Target, the outer membrane lipoprotein carrier protein LolA from Phaeodactylibacter sp.: MKKLNHSGFLCALFALAFHGPLFGQEGFDGVNSEGELVERVTQRVQEIVSSLEERLANQEPIIDTLALEDGQNEARILKLWMENEKAVKLTVTEPDDNGDMVRQSTFYFGGPDLFFVAQPFSRFIFIKGRLEYWLDEDMNAIPATVELLDEREGLLYDEANRYLGWFFGEK

Starting design, a 72-residue minibinder: SEDDDFRDWTEEEFLAFLRGESEDAPPASPFRPRRGRRADRDARPDLTPAERFQRRARQIELALSAFKERLQ

Predicted complex (target, then binder):
């Protein structure tokens, strides 16, 4: 892959970089294909997530651990960020093939609903609480039927609710 | 909302769901259909496929904008 954005081409690179923010700020008018729509949606979601992360950077999460399970060398670590008594972000450590907790899943909430979920190899975008897009770790769409999306949505809510219940249920 | 079968949950409703006190909690069902797309009859049969796509795109944009405003 050639890198056309080398510093020796500042005029062209500056124009391209300047276009990037404008592209991400455009509305959805004129979108005519699912591929274009997914691109606009992912850009908007990434902007929202980045703004949330900037706000949360100075907040301390509630931290807890789950019991050690078979095939894991370490217990999972849970971290929960709350705002105004509502969950906004939850992370959970995930094992690699050797059972080491070097991977992570992140859940972002809007009130009781999921908004965005990042697992080690998948990304999930929810619109009004319903799973709309299943993407890979690079934000490229994965072909999925409505039935597969419905099944995955249920699993993701089950996971998120189990972890939230860990924080608010009796231990 | 009346346009789609989405639910707005309060914090109390969410906590009730976690405790198993609410049967309106759709995420626990592995077979819950996506009502806004298939479970309901198309409420706008006069729309072409292109018009349906544009309506969906606009509704997604509005949902994302509303969510962003709630975070501010």
């Amino acid at each position: 892959m050639k890198k056309l954005n080398h510093s020796g081409f500042l005029c062209a690179l500056f124009a391209l970089a300047f276009h990037g923010p404008l592209f991400g700020q455009e509305g959805f008018d004129g979108v005519n294909s699912e591929g274009e729509l997914v691109e606009r949606v992912t850009q908007r979601v990434q902007e929202i997530v980045s703004s949330l992360e900037e706000r949360l950077a100075n907040q301390e999460p509630i931290i807890d651990t789950l019991a050690l399970e078979d095939g894991q060398n370490e217990a999972r670590i849970l971290k929960l960020w709350m705002e105004n008594e509502k969950a906004v972000k939850l992370t959970v450590t995930e094992p690699d093939d050797n059972g080491d907790m070097v991977r992570q899943s992140t859940f972002y909430f809007g009130g009781p609903d999921l908004f965005f979920v990042a697992q080690p190899f998948s990304r999930f975008i929810f619109i009004k609480g319903r799973l709309e897009y299943w993407l890979d770790e690079d934000m490229n769409a994965i072909p999925a039927t409505v039935e597969l999306l419905d099944e995955r949505e249920g699993l993701l809510y089950d996971e998120a609710n189990r972890y939230l219940g860990w924080f608010f249920g009796e231990k | 909302s009346e346009d789609d079968d989405f639910r707005d949950w309060t914090e109390e409703e969410f906590l009730a769901f976690l405790r198993g006190e609410s049967e309106d909690a759709p995420p626990a069902s592995p077979f819950r259909p996506r009502r806004g797309r298939r479970a309901d009859r198309d409420a706008r049969p006069d729309l072409t496929p292109a018009e349906r796509f544009q309506r969906r795109a606009r509704q997604i944009e509005l949902a994302l904008s509303a969510f962003k405003e709630r975070l501010q």

The binder's second helix lies along a hydrophobic surface formed by target L37, V41, I48, F115 and I127, while a binder loop passes target R130 and E132. All structures and effects on binding here are computed, not measured. Each trial mutates the baseline, the best design so far.

Q: Is R56N predicted to help or hurt binding?

A: It hurts, in the model. On helix 2, R56 forms salt bridges with target E34 and E132 and hydrogen-bonds to Y133. Short, neutral asparagine probably cannot replace these links, though the variant's pose is too uncertain to interpret.

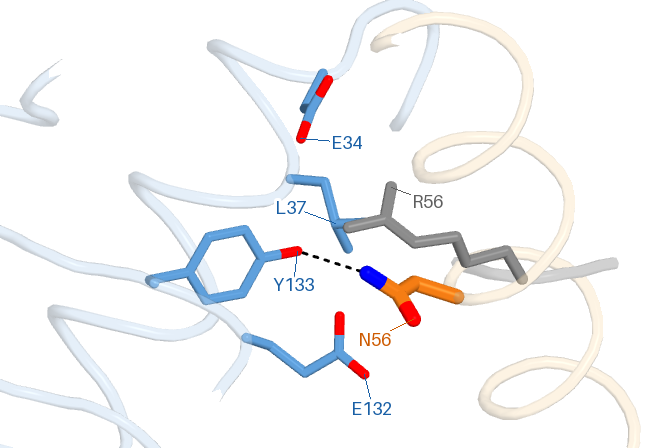
R56N, with the old side chain gray, the new one orange, and target E34, L37, E132 and Y133 blue. Each close-up shows one of several predicted models, with close polar atoms joined by dashes; only those that persist from model to model count as bonds in the text.

Q: Is predicted binding increased, decreased or unchanged by F6I+L18N+E61G?

A: Essentially unchanged, so the baseline stays. Loop residue I6 reaches target F168, while position 18 in helix 1 has no lasting contact either way. In helix 2, glycine gives up a hydrogen bond to target F28's backbone but removes a negative charge near D29. The pose shifts, and gains may offset losses.

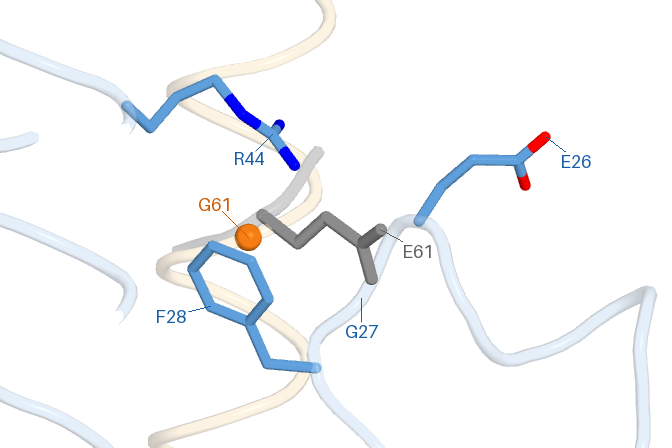
E61G beside target E26, G27, F28 and R44.

Q: Relative to the baseline, would F67L be expected to raise or lower binding?

A: Raise it greatly, most likely, and this becomes the baseline. The smaller helix 2 side chain keeps target I48 and F115 but leaves F109 and G110. The binder shifts, bringing its L71 against target F115 and its R38 into a salt bridge with target E153. Leucine may let the helix settle better than the bulky ring does.

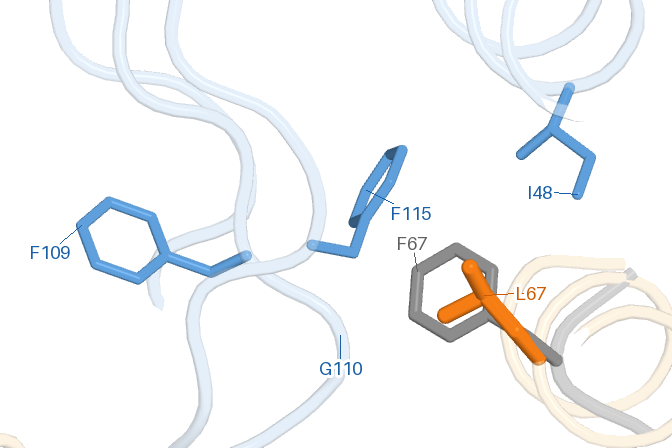
F67L among target I48, F109, G110 and F115.

Q: For predicted binding, is R37K an upgrade or a downgrade?

A: Neither; a sideways move, not kept. In this baseline, loop residue R37 only grazes target R130 and D150, and lysine finds no regular partner, so little seems to be at stake.

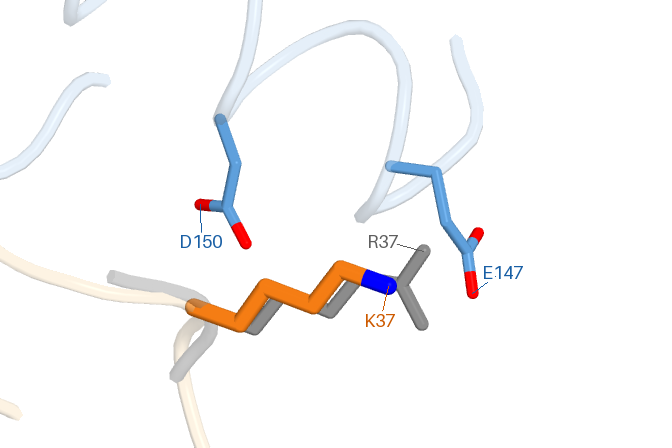
R37K with target E147 and D150.

Q: Does W9Y help or hurt modelled binding?

A: Neither, and W9 stays. This loop tryptophan rests against target K128, whereas tyrosine holds no contact. Binder Q59 also loses its hydrogen bond to that lysine, suggesting that both interactions are dispensable.

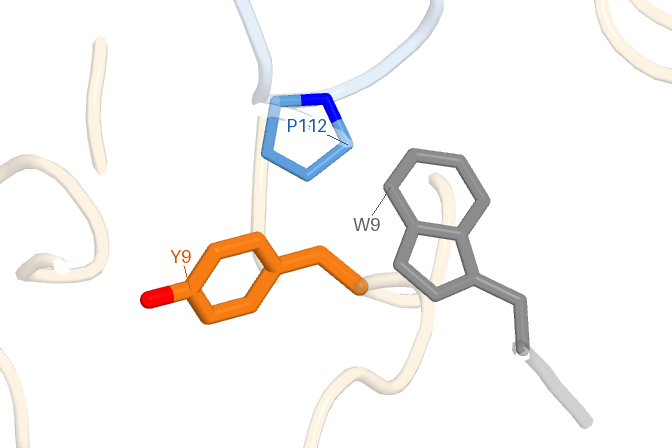
W9Y near target P112, with the old binder overlaid on the new pose.

Q: Is predicted binding increased, decreased or unchanged by F31S+A57W+Q59W?

A: Sharply decreased, so the set is dropped. Serine loses most of loop residue F31's packing against target N161, L164 and G165. On helix 2, W57 extends beyond target L37 to R40 and V41, and W59 trades a hydrogen bond to target K128 for packing. Either the lost ring or the added bulk could be responsible.

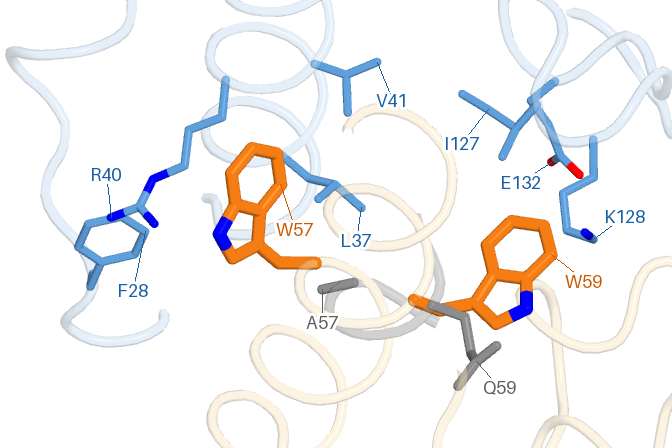
A57W+Q59W with target L37, R40, V41, I127 and K128.

Q: Would R70Y be expected to raise or lower binding relative to the baseline?

A: Raise it, most likely, and it is carried forward. Near the end of helix 2, R70 sits close to the similarly charged target K86. Tyrosine instead lies against target G110 and G111. Relieving repulsion and covering exposed glycine backbone with a flat ring plausibly both contribute.

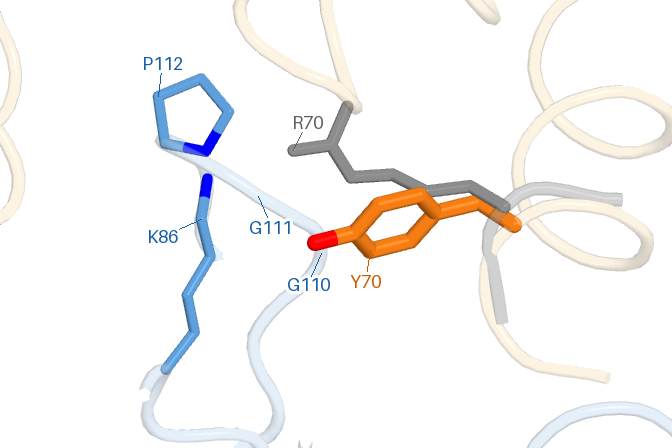
R70Y beside target K86, G110, G111 and P112.

Q: For modelled binding, is L64D an upgrade or a downgrade?

A: A large downgrade, so L64 stays. This helix 2 leucine nestles against target V41, R44 and I127. The variant cannot be placed reliably, but burying a carboxylate in largely nonpolar surroundings is probably costly, even beside an arginine.

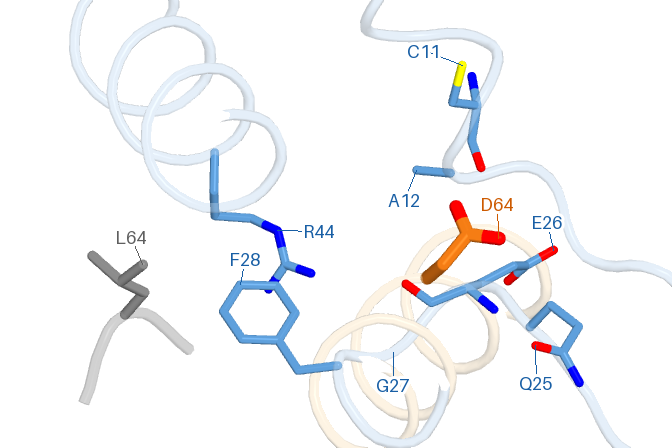
L64D overlaid on the earlier pose, with target residues including E26, G27, F28 and R44.

Q: Is P30V+R35E+Q54Y predicted to help or hurt?

A: It hurts predicted binding and is discarded. In the loop, V30 loses target F168, and E35 forfeits a salt bridge to target D113 and a hydrogen bond to K128's backbone. On helix 2, Y54 drops a hydrogen bond to target V31's backbone. Charge reversal is a plausible cause, but is not isolated.

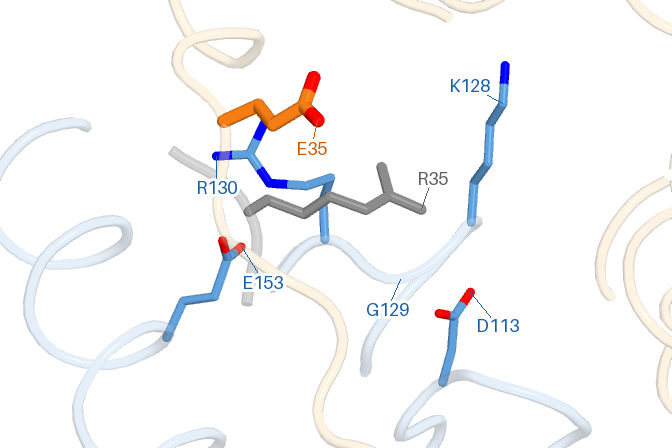
R35E among target D113, K128, G129, R130 and E153.

Q: Does L18M+F31V+I60V leave computed binding increased, decreased or unchanged?

A: Decreased, so the baseline stands. Position 18 in helix 1 still touches target G110. Loop residue V31 leaves target G165 for F109, P112 and Y157, and neighboring binder R32 changes partners. On helix 2, V60 no longer reaches target E132. The smaller side chains may fit less snugly, though their effects cannot be separated.

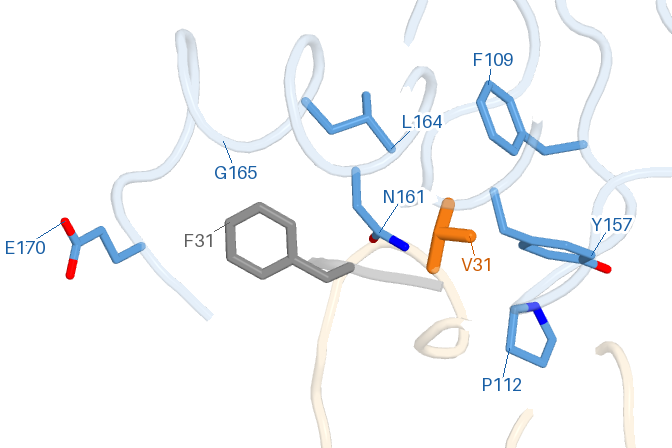
F31V with target F109, P112, Y157, N161 and L164.

Q: Would P30V+R32A+F53L be expected to raise or lower binding?

A: Lower it, most likely, so none is kept. V30 again loses target F168. Alanine removes R32's hydrogen bonds to the backbone of target A87 and G111, along with its packing. On helix 2, L53 retains all of phenylalanine's partners, which points tentatively to the loop mutations.

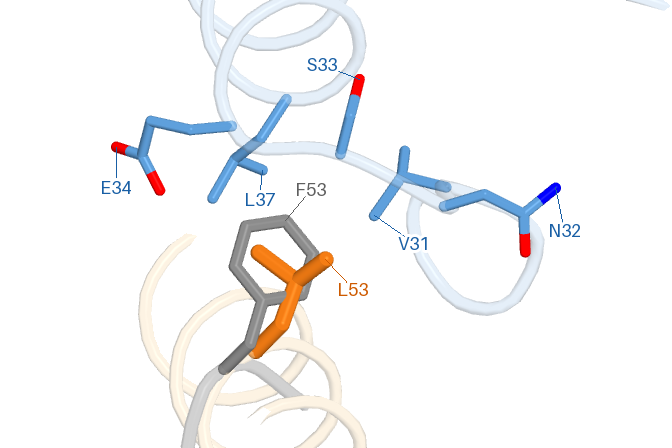
F53L against target V31, N32, S33, E34 and L37.

Q: Is A63Y an upgrade or a downgrade for predicted binding?

A: Neither, and it is not adopted. The helix 2 alanine merely brushes target I127, while tyrosine packs against I127 and K128 and hydrogen-bonds to D113. These added contacts do not explain the flat result.

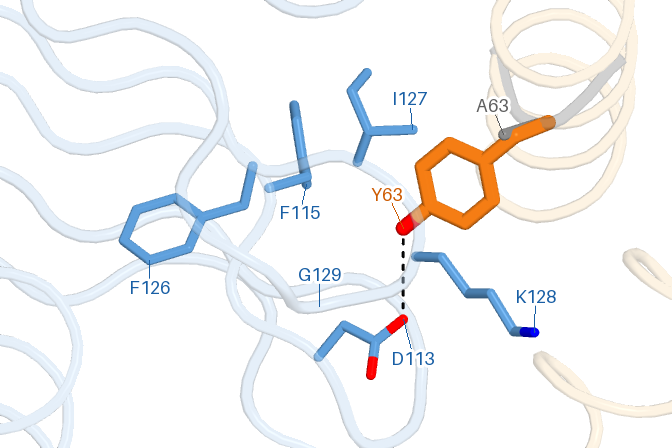
A63Y near target D113, F115, I127 and K128.

Q: Does R32P help or hurt computed binding?

A: Neither, so the baseline holds. In the loop, proline sacrifices arginine's hydrogen bonds to target A87 and G111, but keeps F109, Y157 and a backbone hydrogen bond to N161, and adds L164. Binder F31 also reaches target F168, so new packing may compensate.

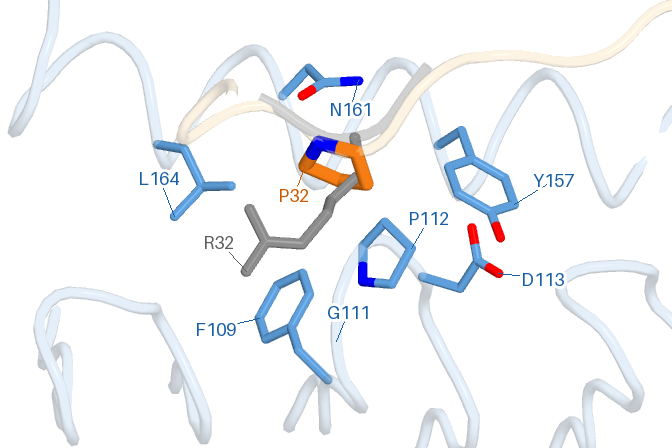
R32P among target F109, Y157, N161 and L164.

Q: Is predicted binding increased, decreased or unchanged by F17Y+R32P+R37P?

A: Increased, and all three enter the baseline. On helix 1, Y17 keeps target P112 and adds a hydrogen bond to D113. In the loop, P32 packs much as it does alone, and position 37 still only skims the target. The new hydroxyl is an attractive explanation, but the prolines may also stiffen the loop, so the credit belongs to the combination.

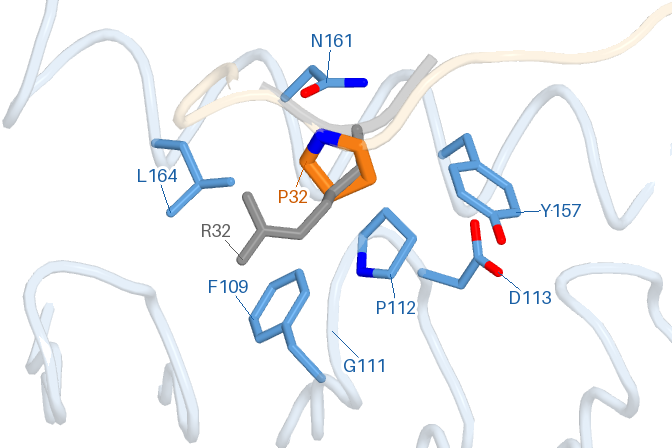
R32P with target F109, P112, D113, Y157, N161 and L164.

Q: Relative to the baseline, would R35S+Y70W+L71E be expected to raise or lower binding?

A: Lower it, most likely, and the set is rejected. Loop residue S35 loses the salt bridge to target D113 and a hydrogen bond to G129's backbone. On helix 2, W70 keeps tyrosine's partners, while E71 leaves target F115 for I48, L52 and a salt bridge with R55. That new pairing apparently cannot cover the losses.

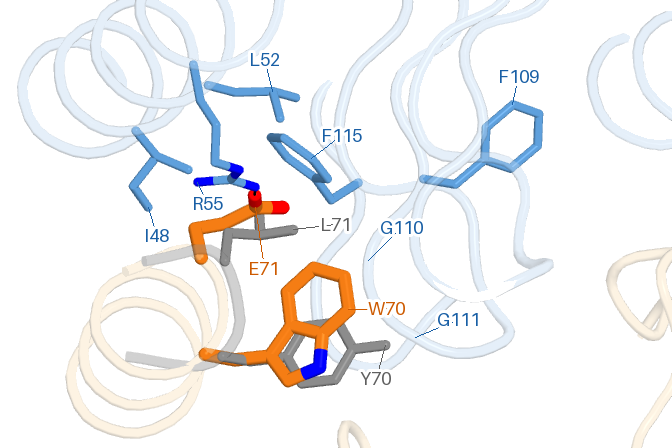
Y70W+L71E with target I48, L52, R55, G110, G111 and F115.

Q: For modelled binding, is Q54M an upgrade or a downgrade?

A: Neither; a sideways move, so Q54 stays. Methionine loses this helix 2 position's hydrogen bond to target V31's backbone and makes only glancing contact, suggesting that the bond contributes little.

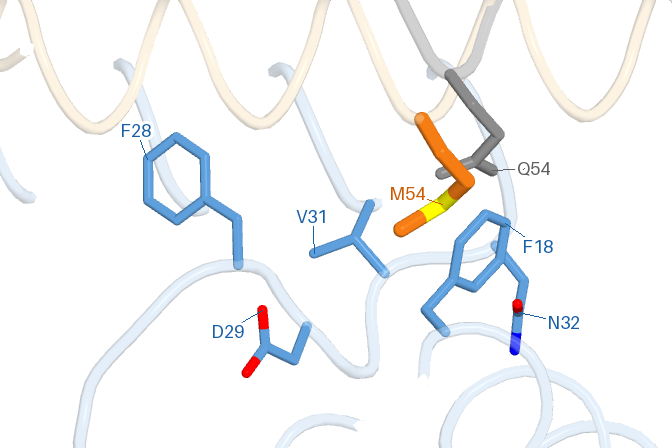
Q54M near target F28, D29, V31 and N32.

The best design carries F17Y+R32P+R37P+F67L+R70Y and is predicted to bind far better than the start, with a confidently modelled interface.

Final sequence: SEDDDFRDWTEEEFLAYLRGESEDAPPASPFPPRRGPRADRDARPDLTPAERFQRRARQIELALSALKEYLQ

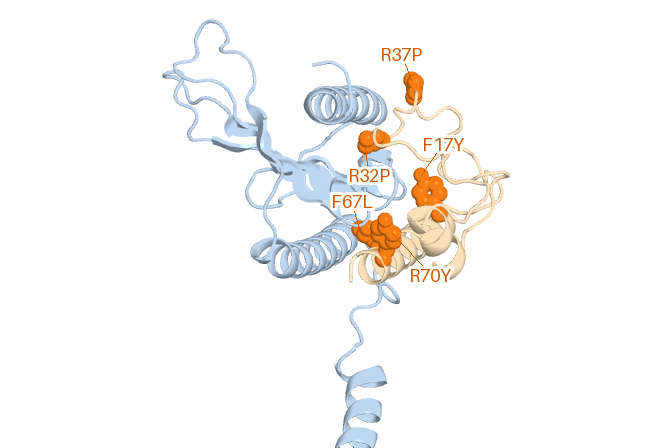
The final complex, with the target pale blue, the binder pale orange and side chains that differ from the start as orange spheres.

The predictions favor a helix with a fitted hydrophobic face: binder L64 against target V41 and I127, and leucine rather than phenylalanine at 67 against target I48 and F115. They also favor arginine at binder position 56, pairing with target E34 and E132, and tyrosine at 70, over target G110 and G111.

Less directly, combined mutations support binder F31 against target L164 and G165, P30 against target F168, and both R35 and Y17 engaging target D113. Binder positions 9, 37, 54 and 63 tolerate the single substitutions tried.

The predictions argue against an acid at binder position 64, a short neutral residue at 56 and a positive charge beside target K86, and more tentatively against shrinking binder F31, replacing R35 or crowding the helix with tryptophans. Extra contacts alone do not ensure stronger predicted binding.